Designing a minibinder against a family 1 glycosyl transferase

A tryptophan stands on one of the target's helices, in a site rich in phenylalanines, tyrosines and leucines. The target is a family 1 glycosyl transferase from Eubacteriales, possibly a single domain of it, and the binder has 67 residues. Every structure and binding outcome here comes from prediction, and nothing has been measured.

Target sequence: MSKICIFASHYFPYLGGIERYTYNLSKALIRLGDEVMIVTCNDVKEKNYEIMDGIEVLRLPCYNLMDGRYPVTKFNREFFALYKKLSDRDFDLVLINARFYPHTLLGGWFAKRNNIKGIILDHGTSHMTIGKKMPDTLFAFVEHVITTGDKLLCKDYYGVSRACCKWLGHFHIKAKGVLYNAVDAVSIQNIAEEPKRNFRKEFDVSQDTAVIVYTGRLIKEKGIFKLIEAVQELRKKWKICLFIAGDGEEMEKVQTAADDAIIPLGRLDFEEIASLLGQADVYCLPTDYPEGFPTAVLEAAAAGCYVITTDRGGSRELIQDESYGTILKNTEVQSIQEAIDASLQYPDKRIQAAEKAKKRVNIMFTWDKTAQKVHGLARER

Starting binder: SLELRVGGYRFRFRISSADEFMVAIFLVLFKVVAEDDGDDFDLDDFFRFFERLGVDLSDFEFDIRRR

Structure prediction before any mutation:
């Protein structure tokens, strides 16, 4: 049994990839017999301490810059009292989840002051953009200042993919390894086999219609409009439809493009996403966005989809070559169109590739695998 | 030494340890953000909290000026 403290700037009810990573890792560590405490920022005036799904959560006071997107430690009497209680706890490891918040510095400092092994896990592959109120150049400068502080406090760095580890080189940091992003492949596969929602029936999609799926934020950088255009060209040759699960700033434009082949679904919960992916032939994420390791790609592969995506984040570590899926040369309409067309033209090859990627997810990209590695780091001296 | 110009202030620090660097970073962030948020916080209380945590600030030098 190890006692693990995870510093994360955000946690539930705030929703995002890092928060889901923190939650899923914590649950997997608890299954291994570890104790987990999450130390986060109190950006919504929740209680300072609670237990959520067997995980201790300590919320420190903060200022909520950029509508809570960039919390900054509030150094007041409440903070001091909570920090003192935290310092009286006994931990074997401090895992600092993300690299670029003032809370990250606090986590590194806590570990160092208490002689606890500290590690920093990075999720980025480019300079972070947080919001519209701070120019990206100025924020990149702030990121460098905070990362310089991190380097004085902690020597052990990890990425959620090899791409993240490579990006750490921009800060002159050599990562010690990878703590992969992951998925609950068993839950996804169980739901795919017994779906909670029948999308083909609901939208009158025939058995011989090829189903393409996109999931994620509806922003231009994720290639949604180029994907829509590619599918509109492909429907001249194939019985094909595109389901679009998600929302974002481009939602109205996506809904304007809706017809019998372009089907926006809005935001779906986990069970609905897994159901949708289980009913899809192809998953396509033609993203130019700087991804760390997109969980949507792992989810699609776990559900049995043929994956078409870009060489962003850790996607190449799943789709190692053409026998696992397609990594697009670029995100132009013609490239997307040709990749989807080939997958429909050669269904035996598509099915074999999807199965190979699915097996790789089951072996490599599970929370049990990532948790076992973190558990091992907590037992090292 | 470290000099920063942030939020209408000029900060100068003489830093001799990692703890002092951390304190300097939190001072810059907290001072600028607290004033922007309208929060009343005494610099003496700020340093007292770190000293109560056992941080040796005896060699820590700083200068803060409005522009």
């Amino acid at each position: 049994m190890s006692k693990i403290c995870i510093f994360a700037s955000h946690y539930f009810p705030y929703l995002g990839g890092i928060e889901r990573y923190t939650y899923n890792l914590s649950k997997a560590l608890i299954r291994l017999g570890d104790e987990v405490m999450i130390v986060t920022c109190n950006d919504v005036k929740e209680k300072n301490y609670e237990i959520m799904d067997g995980i201790e959560v300590l919320r420190l006071p903060c200022y909520n810059l950029m509508d809570g997107r960039y919390p900054v430690t509030k150094f007041n009497r409440e903070f001091f009292a909570l920090y003192k209680k935290l310092s009286d706890r006994d931990f074997d490891l401090v895992l600092i989840n993300a690299r670029f918040y003032p809370h990250t510095l606090l986590g590194g400092w806590f570990a160092k002051r208490n002689n606890i092994k500290g590690i920093i896990l990075d999720h980025g592959t480019s300079h972070m953009t947080i919001g519209k109120k701070m120019p990206d150049t100025l924020f990149a400068f702030v990121e460098h200042v905070i990362t310089t502080g991190d380097k004085l406090l902690c020597k052990d760095y990890y990425g959620v993919s090899r791409a993240c580890c490579k990006w750490l080189g921009h800060f002159h940091i050599k990562a010690k390894g990878v703590l992969y992003n992951a998925v609950d492949a068993v839950s996804i596969q169980n739901i795919a086999e017994e779906p909670k929602r029948n999308f083909r029936k609901e939208f009158d999609v025939s058995q011989d219609t090829a189903v393409i799926v996109y999931t994620g934020r509806l922003i231009k950088e994720k290639g949604i409009f180029k994907l829509i255009e590619a599918v509109q060209e492909l429907r001249k040759k194939w019985k094909i439809c595109l389901f679009i699960a998600g929302d974002g700033e481009e939602m109205e434009k996506v809904q304007t493009a809706a017809d019998d082949a372009i089907i926006p679904l809005g935001r779906l919960d986990f069970e609905e996403i897994a159901s949708l992916l289980g009913q899809a032939d192809v998953y396509c994420l033609p993203t130019d966005y700087p991804e760390g390791f997109p969980t949507a790609v792992l989810e699609a592969a776990a559900a049995g989809c043929y994956v078409i995506t870009t060489d962003r984040g850790g996607s190449r570590e799943l789709i190692q070559d053409e026998s696992y899926g397609t990594i697009l040369k670029n995100t132009e309409v013609q490239s997307i169109q040709e990749a989807i067309d080939a997958s429909l033209q050669y269904p035996d090859k598509r099915i074999q590739a999807a199965e190979k990627a699915k097996k790789r997810v089951n072996i490599m990209f599970t929370w049990d695998k990532t948790a076992q590695k973190v558990h091992g780091l907590a037992r090292e001296r | 030494s470290l000099e920063l110009r942030v939020g209408g202030y000029r900060f100068r620090f003489r830093i001799s340890s990692a703890d002092e660097f951390m304190v300097a970073i939190f001072l810059v962030l907290f001072k600028v953000v607290a004033e922007d948020d309208g929060d009343d916080f005494d610099l003496d209380d700020f340093f007292r909290f770190f000293e109560r945590l056992g941080v040796d600030l005896s060699d820590f030098e700083f200068d803060i000026r409005r522009r």

The starting binder has no reliably modelled position on the target. Each round mutates the parent sequence, meaning the best design so far, and is judged against it. Mutations always belong to the binder.

Round 1. Is the D19Y, D39L variant predicted to retain less affinity than the parent sequence? Result: Yes, it retains less. Aspartates in the binder's first helix and in a loop give way to larger, uncharged side chains. Neither design settles convincingly on the target, so contacts cannot explain the decline. The parent stays.

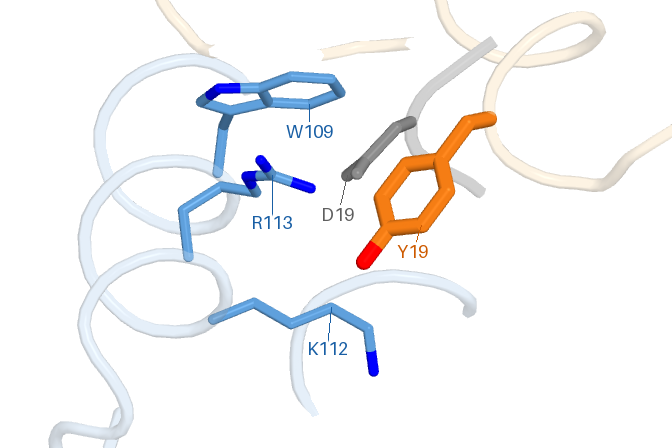
D19Y beside target Trp109, Lys112 and Arg113, with the old side chain gray, the new one orange and target residues blue. The close-ups each come from a single predicted structure, whose polar contacts are dashed; the text follows the consensus of the predictions, so the two can differ.

Round 2. Is the D19R, F30Y variant a weaker or stronger predicted partner? Result: Weaker, it appears. Both mutations lie in the first helix, one reversing a charge and the other adding a hydroxyl to a ring. Placement remains uncertain, leaving the cause unknown, and both are dropped.

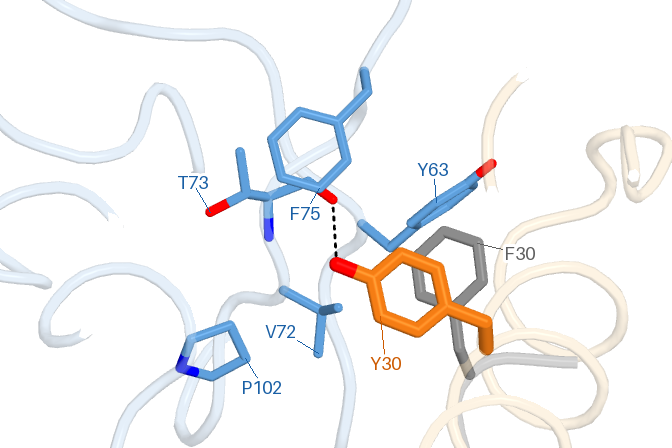
F30Y near target Tyr63, Val72, Thr73, Phe75 and Pro102, with the old binder overlaid on the new pose.

Round 3. How does the D19P, V55P variant fare against the parent sequence? Result: It fares worse in the prediction. Proline enters the first helix and a loop. It restricts the backbone and lacks an amide hydrogen, which may suit these positions poorly, but there is no dependable interface to examine. The parent is kept.

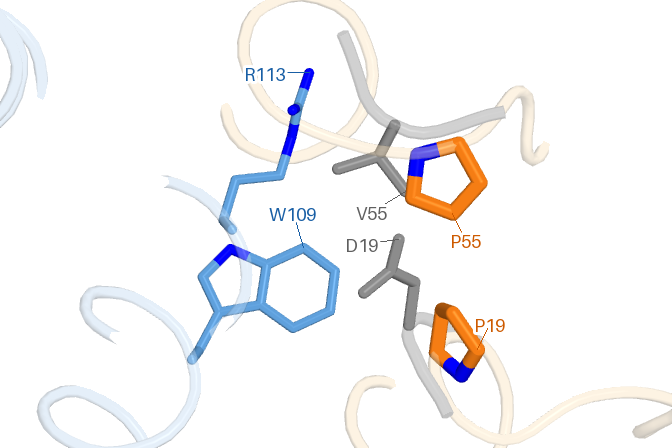
V55P and D19P, with target Trp109 and Arg113.

Round 4. In which direction do D19L and F50L push predicted binding? Result: Downward. Leucine replaces an acid in the first helix and an aromatic ring in the second, and the binder's position stays unresolved. Both are discarded. Every replacement of binder Asp19 has done worse, though always alongside another mutation, so its own share is unclear.

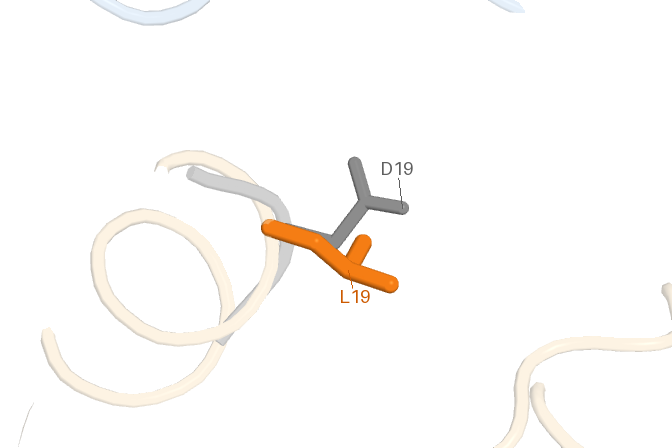
D19L, with the old binder overlaid on the new pose and no target residue near enough to draw.

Round 5. Is the F21L, F50N variant expected to retain less affinity than its parent? Result: Yes, it retains less. Each helix loses an aromatic ring, and the second gains a polar amide. No trustworthy contacts reveal which matters, and the starting sequence remains the parent.

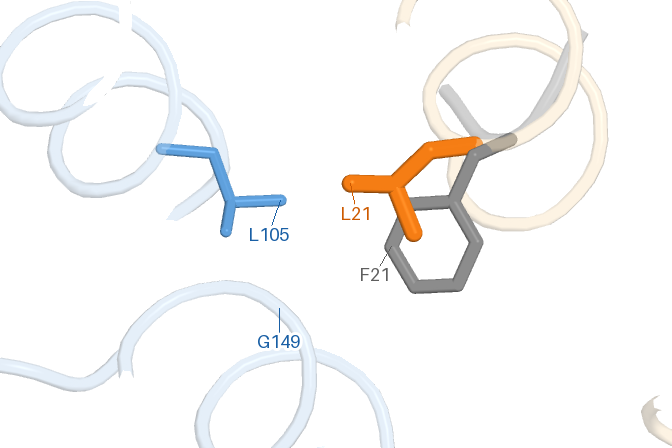
F21L near target Leu105 and Gly149, with the old binder overlaid on the new pose.

Round 6. Does F21Y make a weaker or stronger partner in the model? Result: Stronger, it appears. The previously unplaced binder now has a credible position. Its Tyr21, in the first helix, lies against target Thr148, Gly149 and Leu152 and hydrogen-bonds to the backbone of Val145. Glycine leaves room for a ring, and the added hydroxyl probably fixes that ring in place. F21Y is carried forward.

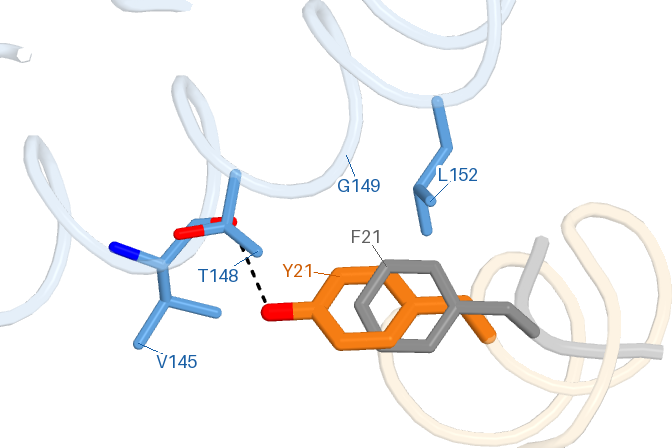
F21Y with target Val145, Thr148, Gly149 and Leu152.

Round 7. How does the F26R, F49I variant compare with the new parent sequence? Result: It is predicted to fare far worse. In the parent, Phe26 on the first helix touches target Thr73, Phe75 and Pro102, while Phe49 on the second nestles among target Phe75, Phe79, Phe80, Tyr83 and Trp109. The variant loses its reliable placement. A charge in greasy surroundings and a ring removed from an aromatic cluster are both plausible causes. Neither mutation is kept.

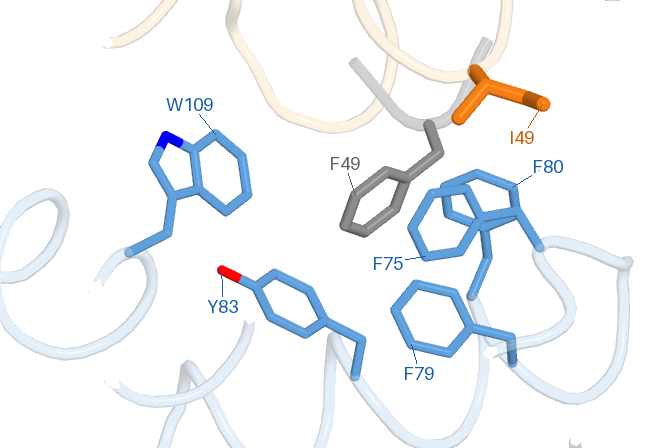
F49I among target Phe75, Phe79, Phe80, Tyr83 and Trp109.

Round 8. Which way do F26M and V55A move modelled binding? Result: Upward. Binder Met26 keeps target Phe75 and Pro102, gives up Thr73 and reaches Leu105 and Leu106, suggesting that a flexible nonpolar chain fits well here. Loop residue Ala55 touches target Trp109 as valine did. Elsewhere, binder Asp37 and Asp39 engage target Tyr63, while binder Asp40 loses a salt bridge to target Lys74. The mutations share the credit and both enter the parent.

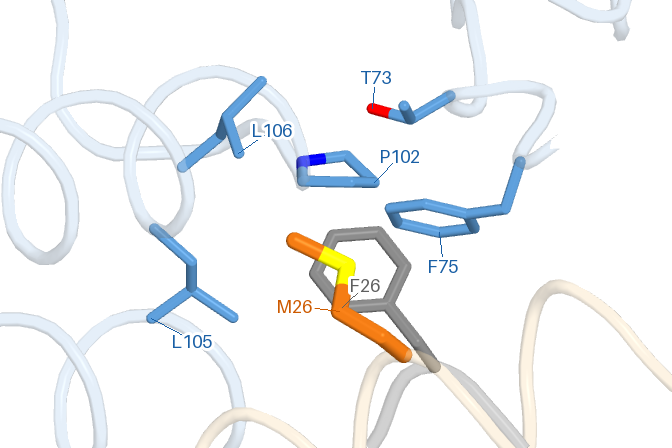
F26M with target Thr73, Phe75, Pro102, Leu105 and Leu106.

Round 9. Is the L53Q variant predicted to retain less affinity than the parent sequence? Result: No, it retains about the same. Leu53, in the binder's second helix, rests against target Phe80, Tyr83 and Trp109. Glutamine leaves Phe80, keeps the other two, hydrogen-bonds to Tyr83 and reaches Arg113. Meanwhile binder Asp19 loses its hydrogen bond to target Trp109, and binder Met26 loses some packing. Gains and losses seem to cancel, and the parent is unchanged.

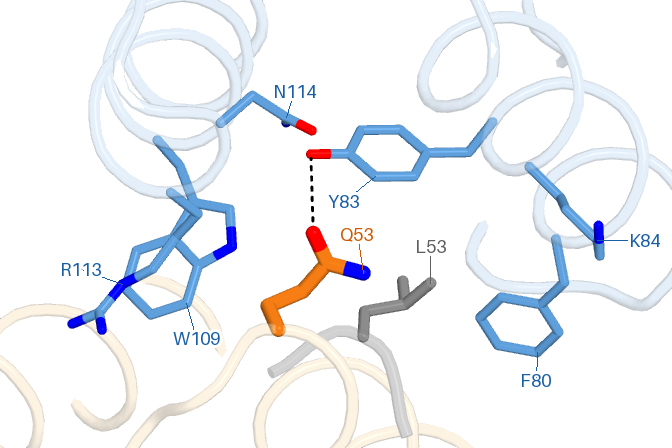
L53Q with target Phe80, Tyr83, Lys84, Trp109, Arg113 and Asn114.

Round 10. Is the E20H, F30N variant a weaker or stronger predicted partner? Result: Far stronger, it appears. Both sit in the first helix, where position 20 makes no lasting target contact before or after. Binder Phe30 leaned on target Tyr63 and Phe75. Asn30 still touches Phe75 and hydrogen-bonds to the target backbone at Thr73 and Phe75. A small amide suits exposed backbone, making it the likelier contributor, although it is not tested alone. Binder Asp45 also gains a salt bridge to target Arg77. Both mutations are adopted.

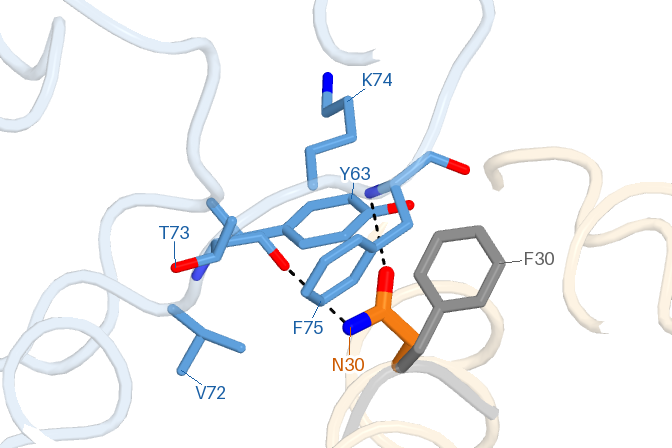
F30N with target Tyr63, Val72, Thr73, Lys74 and Phe75.

Round 11. How does the A18P, Y21H, I25L variant fare against its parent? Result: Far worse, by prediction. All lie in the first helix. Pro18 keeps alanine's contact with target Leu152 and adds Leu153. His21 loses tyrosine's hydrogen bond to the target's Val145 backbone and its contact with Leu152. Leu25 keeps target Leu105 but trades Val145 for Pro102, Val142 and Ile146. Given round 6, the lost hydroxyl is a reasonable suspect, though binder Met26 also slips off target Leu105 and Leu106. None is retained.

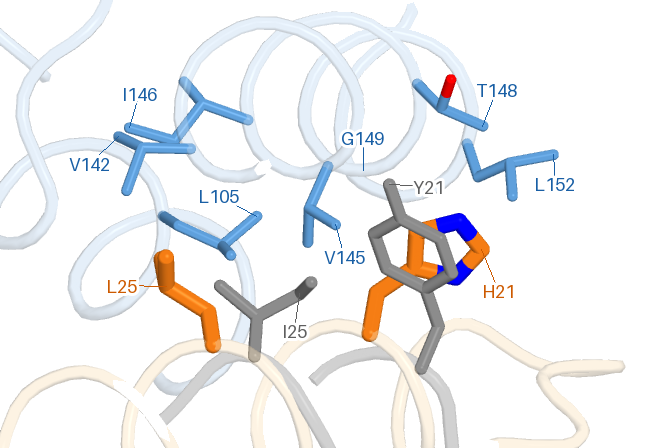
Y21H and I25L with target Leu105, Val142, Val145, Ile146, Thr148, Gly149 and Leu152.

Round 12. In which direction do I25Y, F50W and L53I push computed binding? Result: Downward. Binder Tyr25 adds target Pro102 and Ile146 to isoleucine's Leu105 and Val145. Trp50 meets target Phe75 and Trp109 as phenylalanine did, while Ile53 keeps Trp109 but loses Phe80 and Tyr83. Binder Ala18, Met22 and Met26 also shed contacts with target leucines, so the larger rings may be nudging the helices out of place. The parent stands.

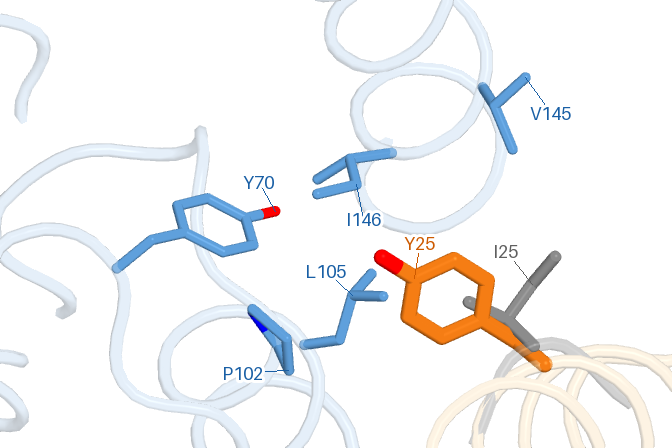
I25Y with target Tyr70, Pro102, Leu105, Val145 and Ile146.

Round 13. Is the L4I, L53I variant expected to retain less affinity than the parent sequence? Result: No, about the same. Leu4, on the binder's first strand, only grazes target Phe141, and Ile4 has no persistent contact. Ile53 this time preserves leucine's contacts with target Phe80, Tyr83 and Trp109, which points toward the larger rings as the trouble in round 12. Salt bridges to target Lys74 and Arg77 disappear with little net effect. Neither mutation is taken up.

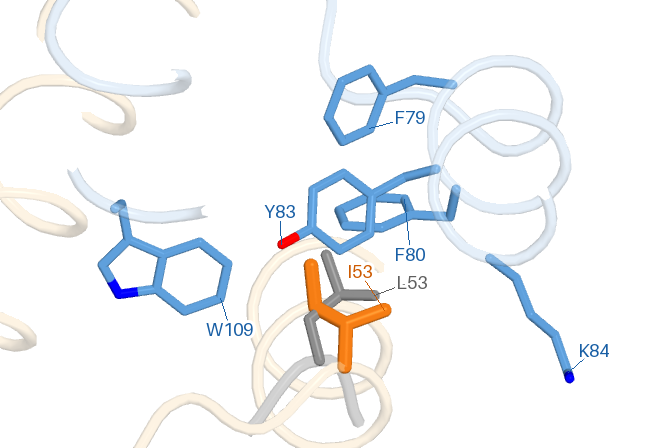
L53I with target Phe79, Phe80, Tyr83, Lys84 and Trp109.

Round 14. Is the M22F, D39T, L53Q variant a weaker or stronger partner in the model? Result: Stronger, it appears. Phe22, in the binder's first helix, keeps methionine's contacts with target Leu105, Leu106 and Trp109 and adds Phe75. Loop residue Thr39 just brushes target Tyr63, giving up aspartate's hydrogen bond there and its salt bridge to Lys74. Gln53 leaves target Phe80, stays against Tyr83 and Trp109, and makes a backbone hydrogen bond with Arg113. Since L53Q alone was neutral in an earlier parent, fuller packing by Phe22 is a plausible but unproven explanation. All three are carried forward.

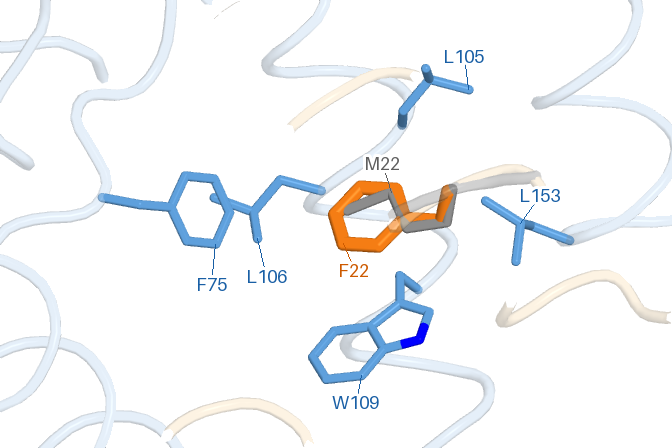
M22F with target Phe75, Leu105, Leu106, Trp109 and Leu153.

Round 15. How does the T39E, D45A variant compare with the parent sequence? Result: It is predicted to fare about equally. Binder Glu39 restores the hydrogen bond to target Tyr63 and the salt bridge to Lys74, while Ala45, in the second helix, touches target Phe80 as aspartate did. Such polar links may add little because water competes for them. The parent is retained.

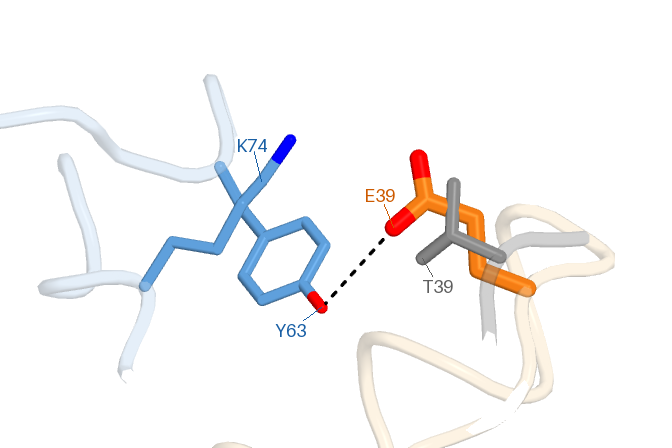
T39E with target Tyr63 and Lys74.

The best design overall comes from round 14 and carries E20H, F21Y, M22F, F26M, F30N, D39T, L53Q and V55A. It is predicted to bind far better than the start, with a confidently modelled interface.

Final binder: SLELRVGGYRFRFRISSADHYFVAIMLVLNKVVAEDDGTDFDLDDFFRFFERQGADLSDFEFDIRRR

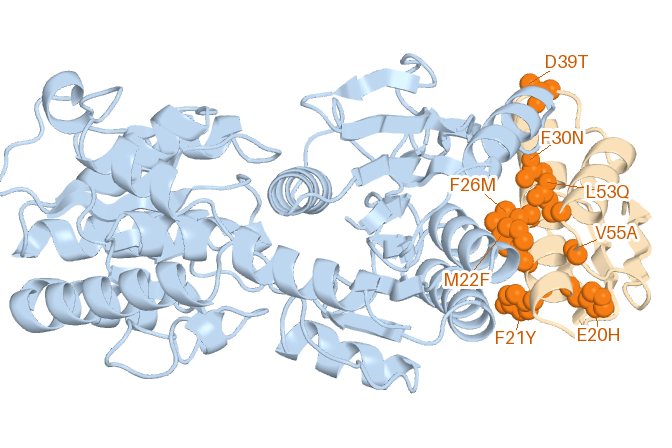
The final complex, with the target pale blue, the binder pale orange and side chains that differ from the start as orange spheres.

What does this target want? The predictions favor two helices covering the nonpolar surface around its Phe75, Leu105 and Trp109. On the binder's first helix, they favor phenylalanine at 22, isoleucine at 25 and flexible methionine at 26. Polar groups that reach the target's backbone flank this core: Tyr21 at Val145, and Asn30 at Thr73 and Phe75. Binder Asp19 pairs with target Trp109 and Arg113. On the second helix, Phe49 and Phe50 meet the target's aromatic cluster, while position 53 accepts leucine, isoleucine or glutamine.

The predictions give little reason to chase salt bridges from binder positions 39 or 45. They discourage replacing Asp19 or Tyr21, putting a charge at 26, removing the ring at 49 and adding bulk at 25 and 50, although each of these warnings rests on mutations made in combination.